# Side-chain replacements in a minibinder against a bacterial response regulatory domain-containing protein

Target sequence: MLKLIHVEDDADIREIAKMSLDLAGDFEVVQCDCGEDALEKVQDYTPDVILLDMMMPGMTGRQTLEEMRKLPHLADVPAIFMTARAQHAEIEELRNVGAADVISKPFDPMSLADQIKNAIRK

Starting binder: MSELERRLREALREGFEEYMRRVEERGLEEFAALPLDSERAKADPERAGIVKREWRRMAEKVARRFEEIEEEFR

Computed backbone of the complex, before any changes:
């Protein structure tokens, strides 16, 4: 069972993602509605994978990951951004900040768990 | 993999497929593939709002279906 922290400000998106991941049975899911809450949560919690909405009001997904990477216990935890930025240059920029993969929004809830598992496999 | 889990997966799939059909009926397939909170959504808040409401409709419907199905297995 993989520990997943999901950071997403939209409650309707969090709900569908939770249902999808719970049904897959491979994840223990913790959800936060903003980057600040997520940063507080991970001070003494180590997820196996970080799933971040790219565009949140206030602290963005990119900013949230940058702050998380300052914590030694999260330095190597794979992070996946959720965004519709599909252009090559945008994906490369996300990889430069340490993203393991990018998942499109709106996501397909029947594929989400597999997309995450595929993204964290090396 | 229980029969409950199978029923819940089917309900989720059907909800998502209906969401996609409803978005396509409005000619908004392009917005369904783009983030609702992106620069594109900010540039066309009317169309982005429609797609966001359809996602909410799906989420509410699937949640009710999950409750109904779970009650059948109690």
């Amino acid at each position: 069972m993989l520990k997943l922290i999901h950071v997403e400000d939209d409650a309707d998106i969090r709900e569908i993602a939770k249902m999808s991941l719970d049904l897959a049975g491979d994840f223990e899911v913790v959800q936060c509605d903003c980057g600040e809450d997520a940063l507080e949560k991970v001070q003494d919690y180590t997820p196996d994978v970080i799933l971040l909405d790219m565009m949140m009001p206030g602290m963005t997904g990119r900013q949230t990951l940058e702050e998380m990477r300052k914590l030694p216990h999260l330095a190597d935890v794979p992070a996946i951004f959720m965004t519709a930025r599909a252009q090559h240059a945008e994906i490369e920029e996300l990889r430069n900040v340490g993203a393991a993969d990018v998942i499109s929004k709106p996501f397909d809830p029947m594929s989400l768990a597999d997309q995450i598992k595929n993204a964290i496999r090396k | 993999m229980s029969e409950l889990e199978r029923r819940l997966r089917e309900a989720l799939r059907e909800g998502f497929e209906e969401y996609m059909r409803r978005v396509e009926e409005r000619g908004l397939e392009e917005f369904a593939a783009l983030p609702l909170d992106s620069e594109r959504a900010k540039a066309d808040p009317e169309r982005a709002g429609i797609v966001k409401r359809e996602w909410r409709r799906m989420a509410e419907k699937v949640a009710r279906r999950f409750e109904e199905i779970e009650e059948e297995f109690r």

None of these binders was made or assayed, so all structures and binding effects are predictions.

## A59M

Replacing binder Ala59 with methionine is predicted to impair binding severely compared with the starting design, our initial reference. Ala59 sits in helix 3 against target Ile16. The variant has no reliable bound model, so it is only an inference that a long nonpolar side chain suits this spot poorly.

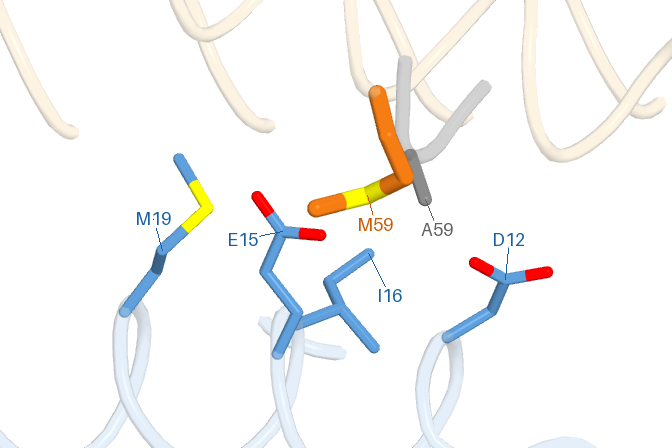
A59M near target Asp12, Glu15, Ile16 and Met19, with the old side chain gray, the new one orange and target residues blue. The close-ups each come from a single predicted structure, whose polar contacts are dashed; the text counts only contacts that most of the models share.

## L8V

With L8V in binder helix 1, predicted binding is much weaker. Leu8 rests on target Leu23, while the valine variant cannot be placed with confidence. Valine is shorter and less favorable in helices, so it may give up both reach and helix stability.

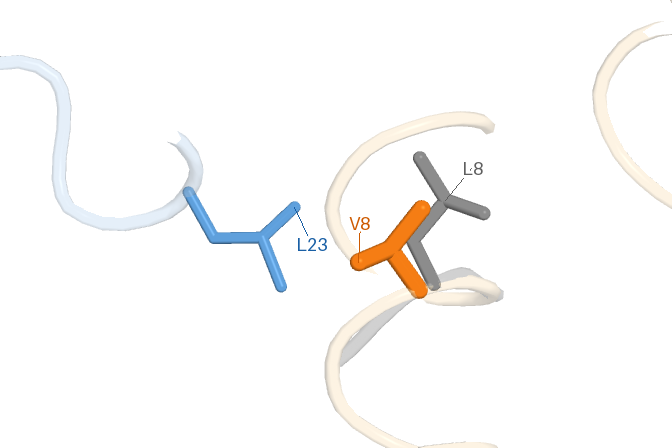
L8V beside target Leu23.

## A59I

The modelled interface deteriorates sharply with A59I. No dependable arrangement replaces the fit of binder Ala59 against target Ile16. Branched isoleucine and flexible methionine both fare badly, which suggests that extra hydrophobic bulk is unhelpful here in either shape.

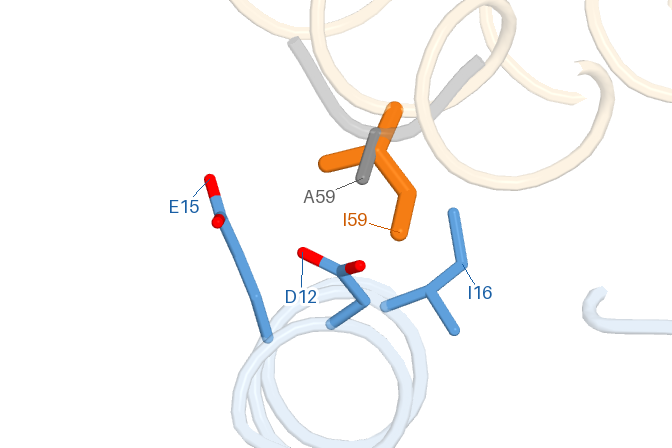
A59I with target Asp12, Glu15 and Ile16.

## D37S

The loop replacement D37S is predicted to improve binding, and this variant becomes the reference. Binder Asp37 lies against target Met55, whereas serine only grazes it. Since contact decreases, the benefit may come from removing a charge that is costly to hold against a nonpolar side chain.

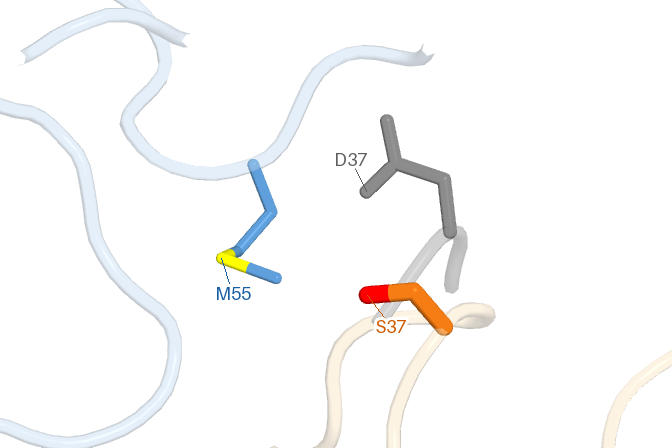
D37S next to target Met55.

## R13I, F16I and Y19F

Predicted binding is greatly reduced when R13I, F16I and Y19F are combined in helix 1. In the reference, binder Arg13 leans on target Met110, binder Phe16 covers target Phe107, Asp108 and Pro109, and binder Tyr19 brushes target Pro106. The variant's placement is uncertain. Disrupted packing along this target loop is plausible, but no single replacement can be blamed.

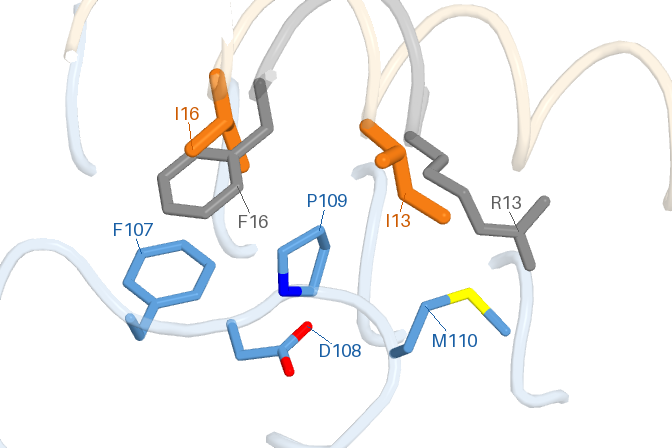
F16I and R13I by target Phe107, Asp108, Pro109 and Met110.

## L12F

L12F is predicted to be very harmful. Binder Leu12, in helix 1, nestles among target Ile16, Ser20, Pro109 and Met110, where a helix meets a loop. Phenylalanine yields no trustworthy complex, perhaps because its rigid ring cannot fit the space leucine fills.

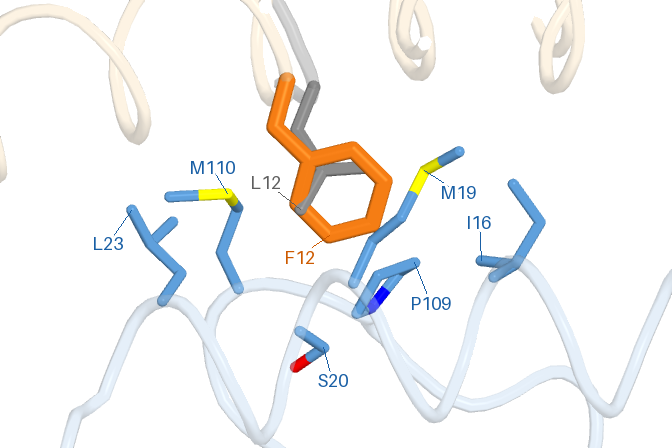
L12F among target Ile16, Ser20, Pro109 and Met110.

## F16H, K52N and W55S

Together, F16H, K52N and W55S make predicted binding far weaker. Besides altering binder Phe16, they remove the salt bridge from binder Lys52 to target Asp10. They also remove binder Trp55, which hydrogen-bonds to the target's Asp12 backbone and contacts its Asp12, Ile13, Ile16 and Phe107. No clear binding mode emerges, and the three losses cannot be separated.

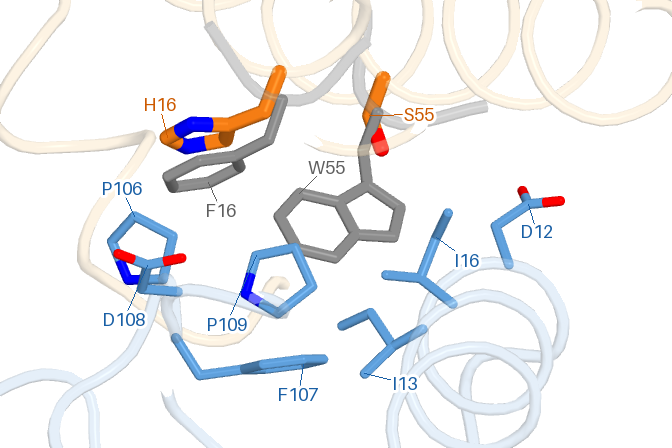
W55S and F16H with target Asp12, Ile13, Ile16 and the Pro106 to Pro109 stretch.

## R56Y

In helix 3, R56Y is predicted to impair binding heavily. Binder Arg56 lies along target Asp12 and forms a salt bridge with it. Neutral tyrosine cannot supply that charge pairing, a likely reason the variant lacks a well-defined position on the target.

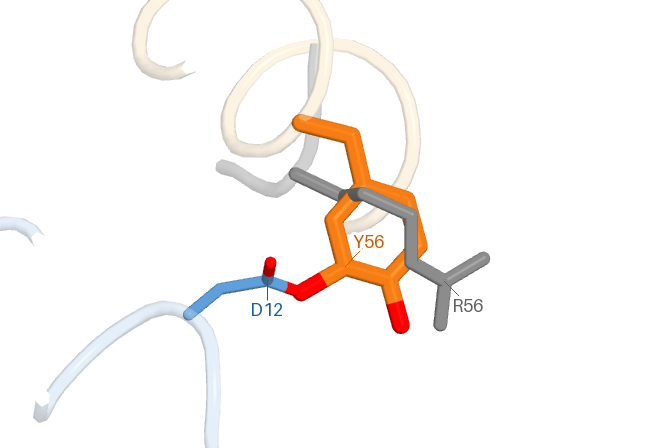
R56Y beside target Asp12.

## R9Y, F16Y and A33F

The modelled interface deteriorates greatly under R9Y, F16Y and A33F. Beforehand, binder Arg9 spans target Leu23 and Met110, binder Phe16 sits on the target loop around Asp108, and binder Ala33 skims target Ala84, Arg85, Lys105 and Pro106. The new rings or the added hydroxyl could disturb these fits, but the resulting model is too uncertain to say which.

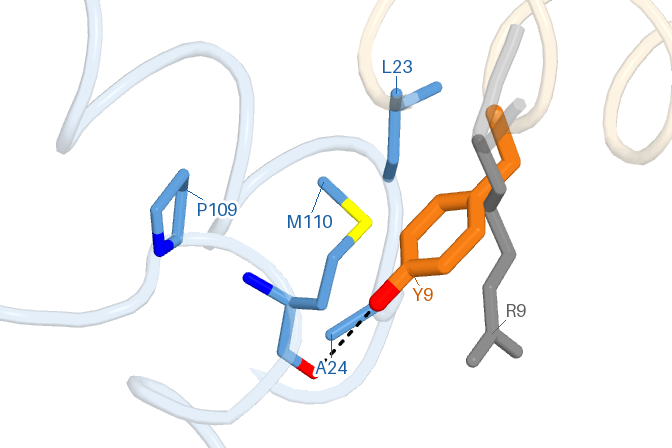
R9Y near target Leu23, Ala24, Pro109 and Met110.

## L8E, L34W and A63E

Combining L8E, L34W and A63E is predicted to be highly harmful. Binder Leu8 contacts target Leu23, with lighter touches from binder Leu34 to target Ala84 and Arg85 and from binder Ala63 to target Glu15 and Met19. The new contacts cannot be assigned reliably. Losing Leu8 could suffice, given L8V, though tryptophan's bulk or repulsion between glutamates may contribute.

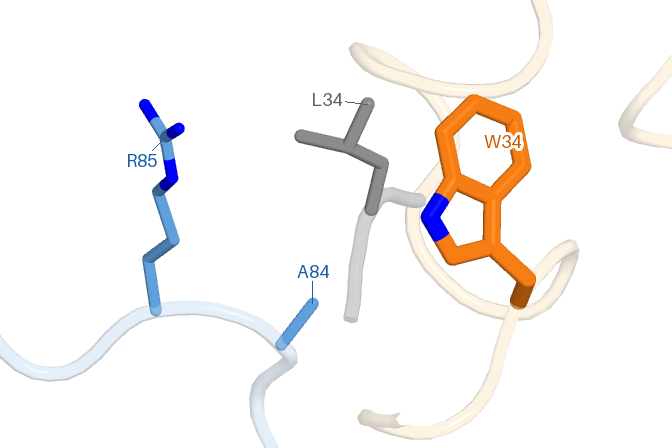
L34W with target Ala84 and Arg85.

## W55Y

Predicted binding is much stronger with W55Y, which joins D37S in the reference. Tyrosine keeps the packing of helix 3 against target Asp12, Ile13 and Ile16, but gives up tryptophan's backbone hydrogen bond to target Asp12 and its contact with target Phe107.

Elsewhere, binder Met20, Ser38 and Ala59 gain contacts with target Pro106, Met55 and Asp12, respectively. The smaller ring may let the whole binder settle more favorably, outweighing the local losses.

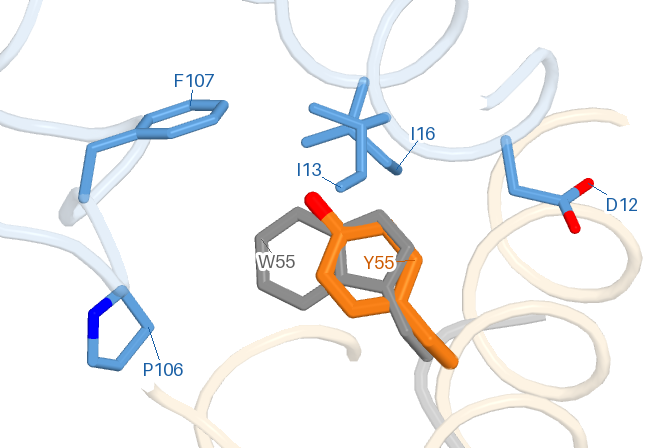
W55Y amid target Asp12, Ile13, Ile16, Pro106 and Phe107.

## F16G, S37W and R56K

Against the updated reference, F16G, S37W and R56K sharply reduce predicted binding. Glycine deletes the binder ring that covers target Asp108 and Pro109. Tryptophan adds bulk where binder Ser37 just reaches target Met55, Met56 and Pro57, and lysine keeps the charge that pairs with target Asp12 but changes its geometry. With no convincing complex, the share of each is unknown.

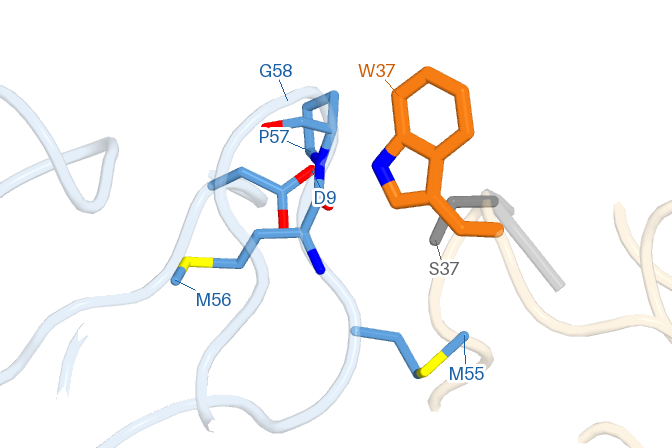
S37W near target Met55, Met56 and Pro57.

## S38L, Y55F and V62R

S38L, Y55F and V62R are jointly predicted to impair binding severely. Binder Ser38 normally meets target Met55, binder Tyr55 lies on target Asp12, Ile13 and Ile16, and binder Val62 meets target Met19. The variant's docking is unresolved. Loop crowding or a charge on a nonpolar patch could be responsible, so this does not show that the tyrosine hydroxyl is essential.

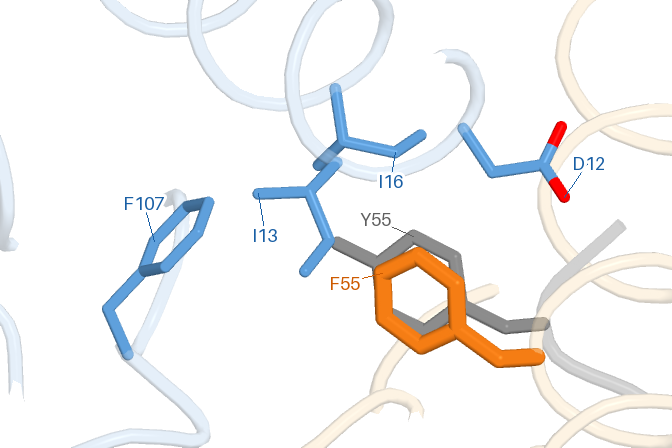
Y55F with target Asp12, Ile13, Ile16 and Phe107.

## L12M

L12M makes predicted binding weaker. Methionine retains leucine's contacts with target Ser20, Pro109 and Met110 but trades target Ile16 for Met19. Binder Lys52 gains a salt bridge to target Asp12, while binder Ala59 loses its packing there. Target Leu23 loses both its backbone hydrogen bond from binder Arg9 and its contact with binder Phe66. Taken with L12F, this suggests that leucine's shape matters beyond its hydrophobicity.

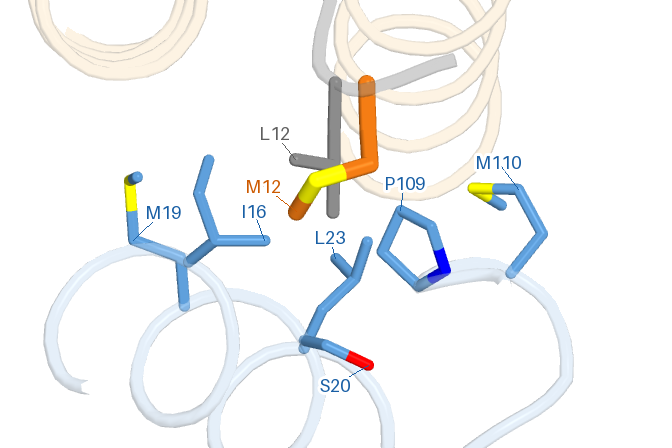
L12M among target Ile16, Met19, Ser20, Leu23, Pro109 and Met110.

## A32M

Predicted binding is essentially unchanged by A32M, which is not carried forward. In the binder loop, Ala32 hardly reaches target Pro106, whereas methionine rests against it. Binder Met20 loses its own contact with that proline, so the two effects may cancel.

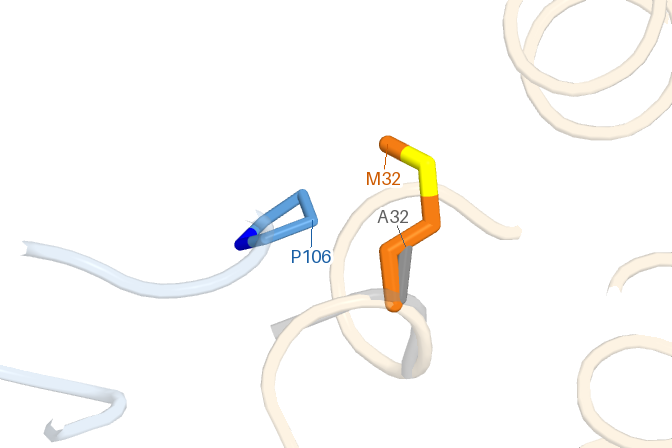
A32M beside target Pro106.

## F16L

On its own, F16L is predicted to be very harmful. Binder Phe16 covers target Asp108 and Pro109, and the leucine variant finds no credible bound position. Aromatic rings often stack well on proline, and leucine probably cannot reproduce that flat surface. This isolates a sensitivity that the combined replacements at position 16 could only suggest.

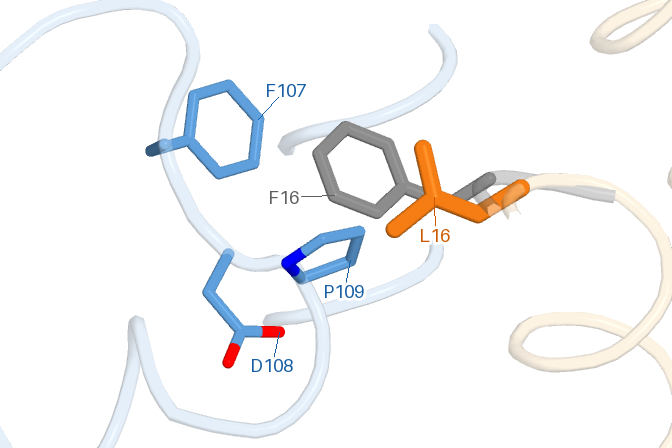
F16L by target Phe107, Asp108 and Pro109.

## A33G, E39P and A59R

The modelled interface improves with A33G, E39P and A59R, and all three are kept. Binder Arg59 preserves alanine's packing on target Asp12 and Ile16, reaches target Glu15, and forms salt bridges with both acids. Binder Gly33 loosens the contact with target Ala84 and skims target Lys105 and Pro106. Binder Pro39 brushes target Met55, where glutamate had no consistent partner, and binder Phe16 gains contact with target Pro106.

Charge pairing could explain why arginine is accommodated where methionine and isoleucine are not. However, A59R is never tried alone, and those earlier variants lack D37S and W55Y, so the credit belongs to the set.

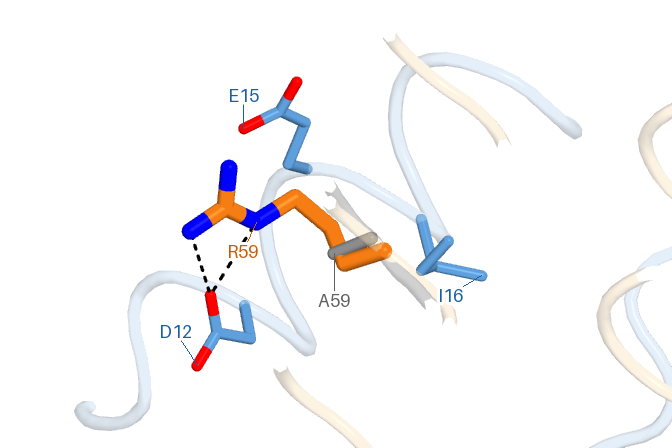
A59R with target Asp12, Glu15 and Ile16.

## D37S, W55Y, A33G, E39P and A59R together

The best design overall carries these five replacements, and its predicted binding is far stronger than the starting design's, with a confidently modelled interface.

Final binder: MSELERRLREALREGFEEYMRRVEERGLEEFAGLPLSSPRAKADPERAGIVKREYRRMREKVARRFEEIEEEFR

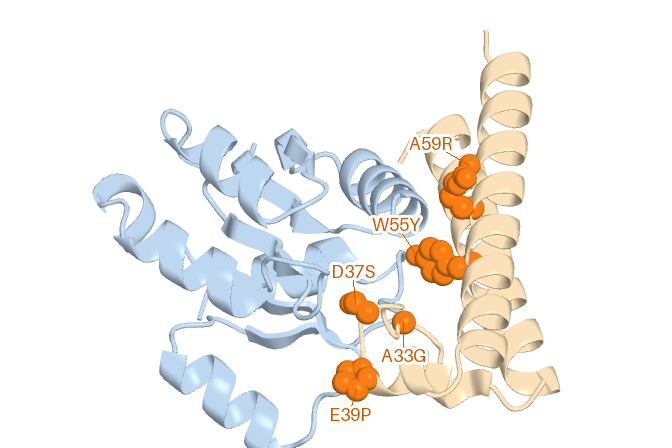
The final complex, with the target pale blue, the binder pale orange and side chains that differ from the start as orange spheres.

## What this target wants from a binder

The predictions favor a closely fitted nonpolar center: binder Leu8 on target Leu23, binder Leu12 between target Ile16 and Pro109, and binder Phe16 over target Pro106, Asp108 and Pro109. At binder position 55, tyrosine is preferred to tryptophan. Binder Met58, Val62 and Phe66 extend the modelled packing along target Ile16, Met19 and Leu23.

Beside that center, the models favor positive side chains, with binder Lys52 facing target Asp10, binder Arg56 facing target Asp12, and binder Arg59 bridging target Asp12 and Glu15. Only Arg56 is supported by a single replacement. Near target Met55, serine is preferred to aspartate at binder position 37.

The predictions argue against shortening binder Leu8, reshaping Leu12, removing the Phe16 ring or the Arg56 charge, and adding purely hydrophobic bulk at position 59.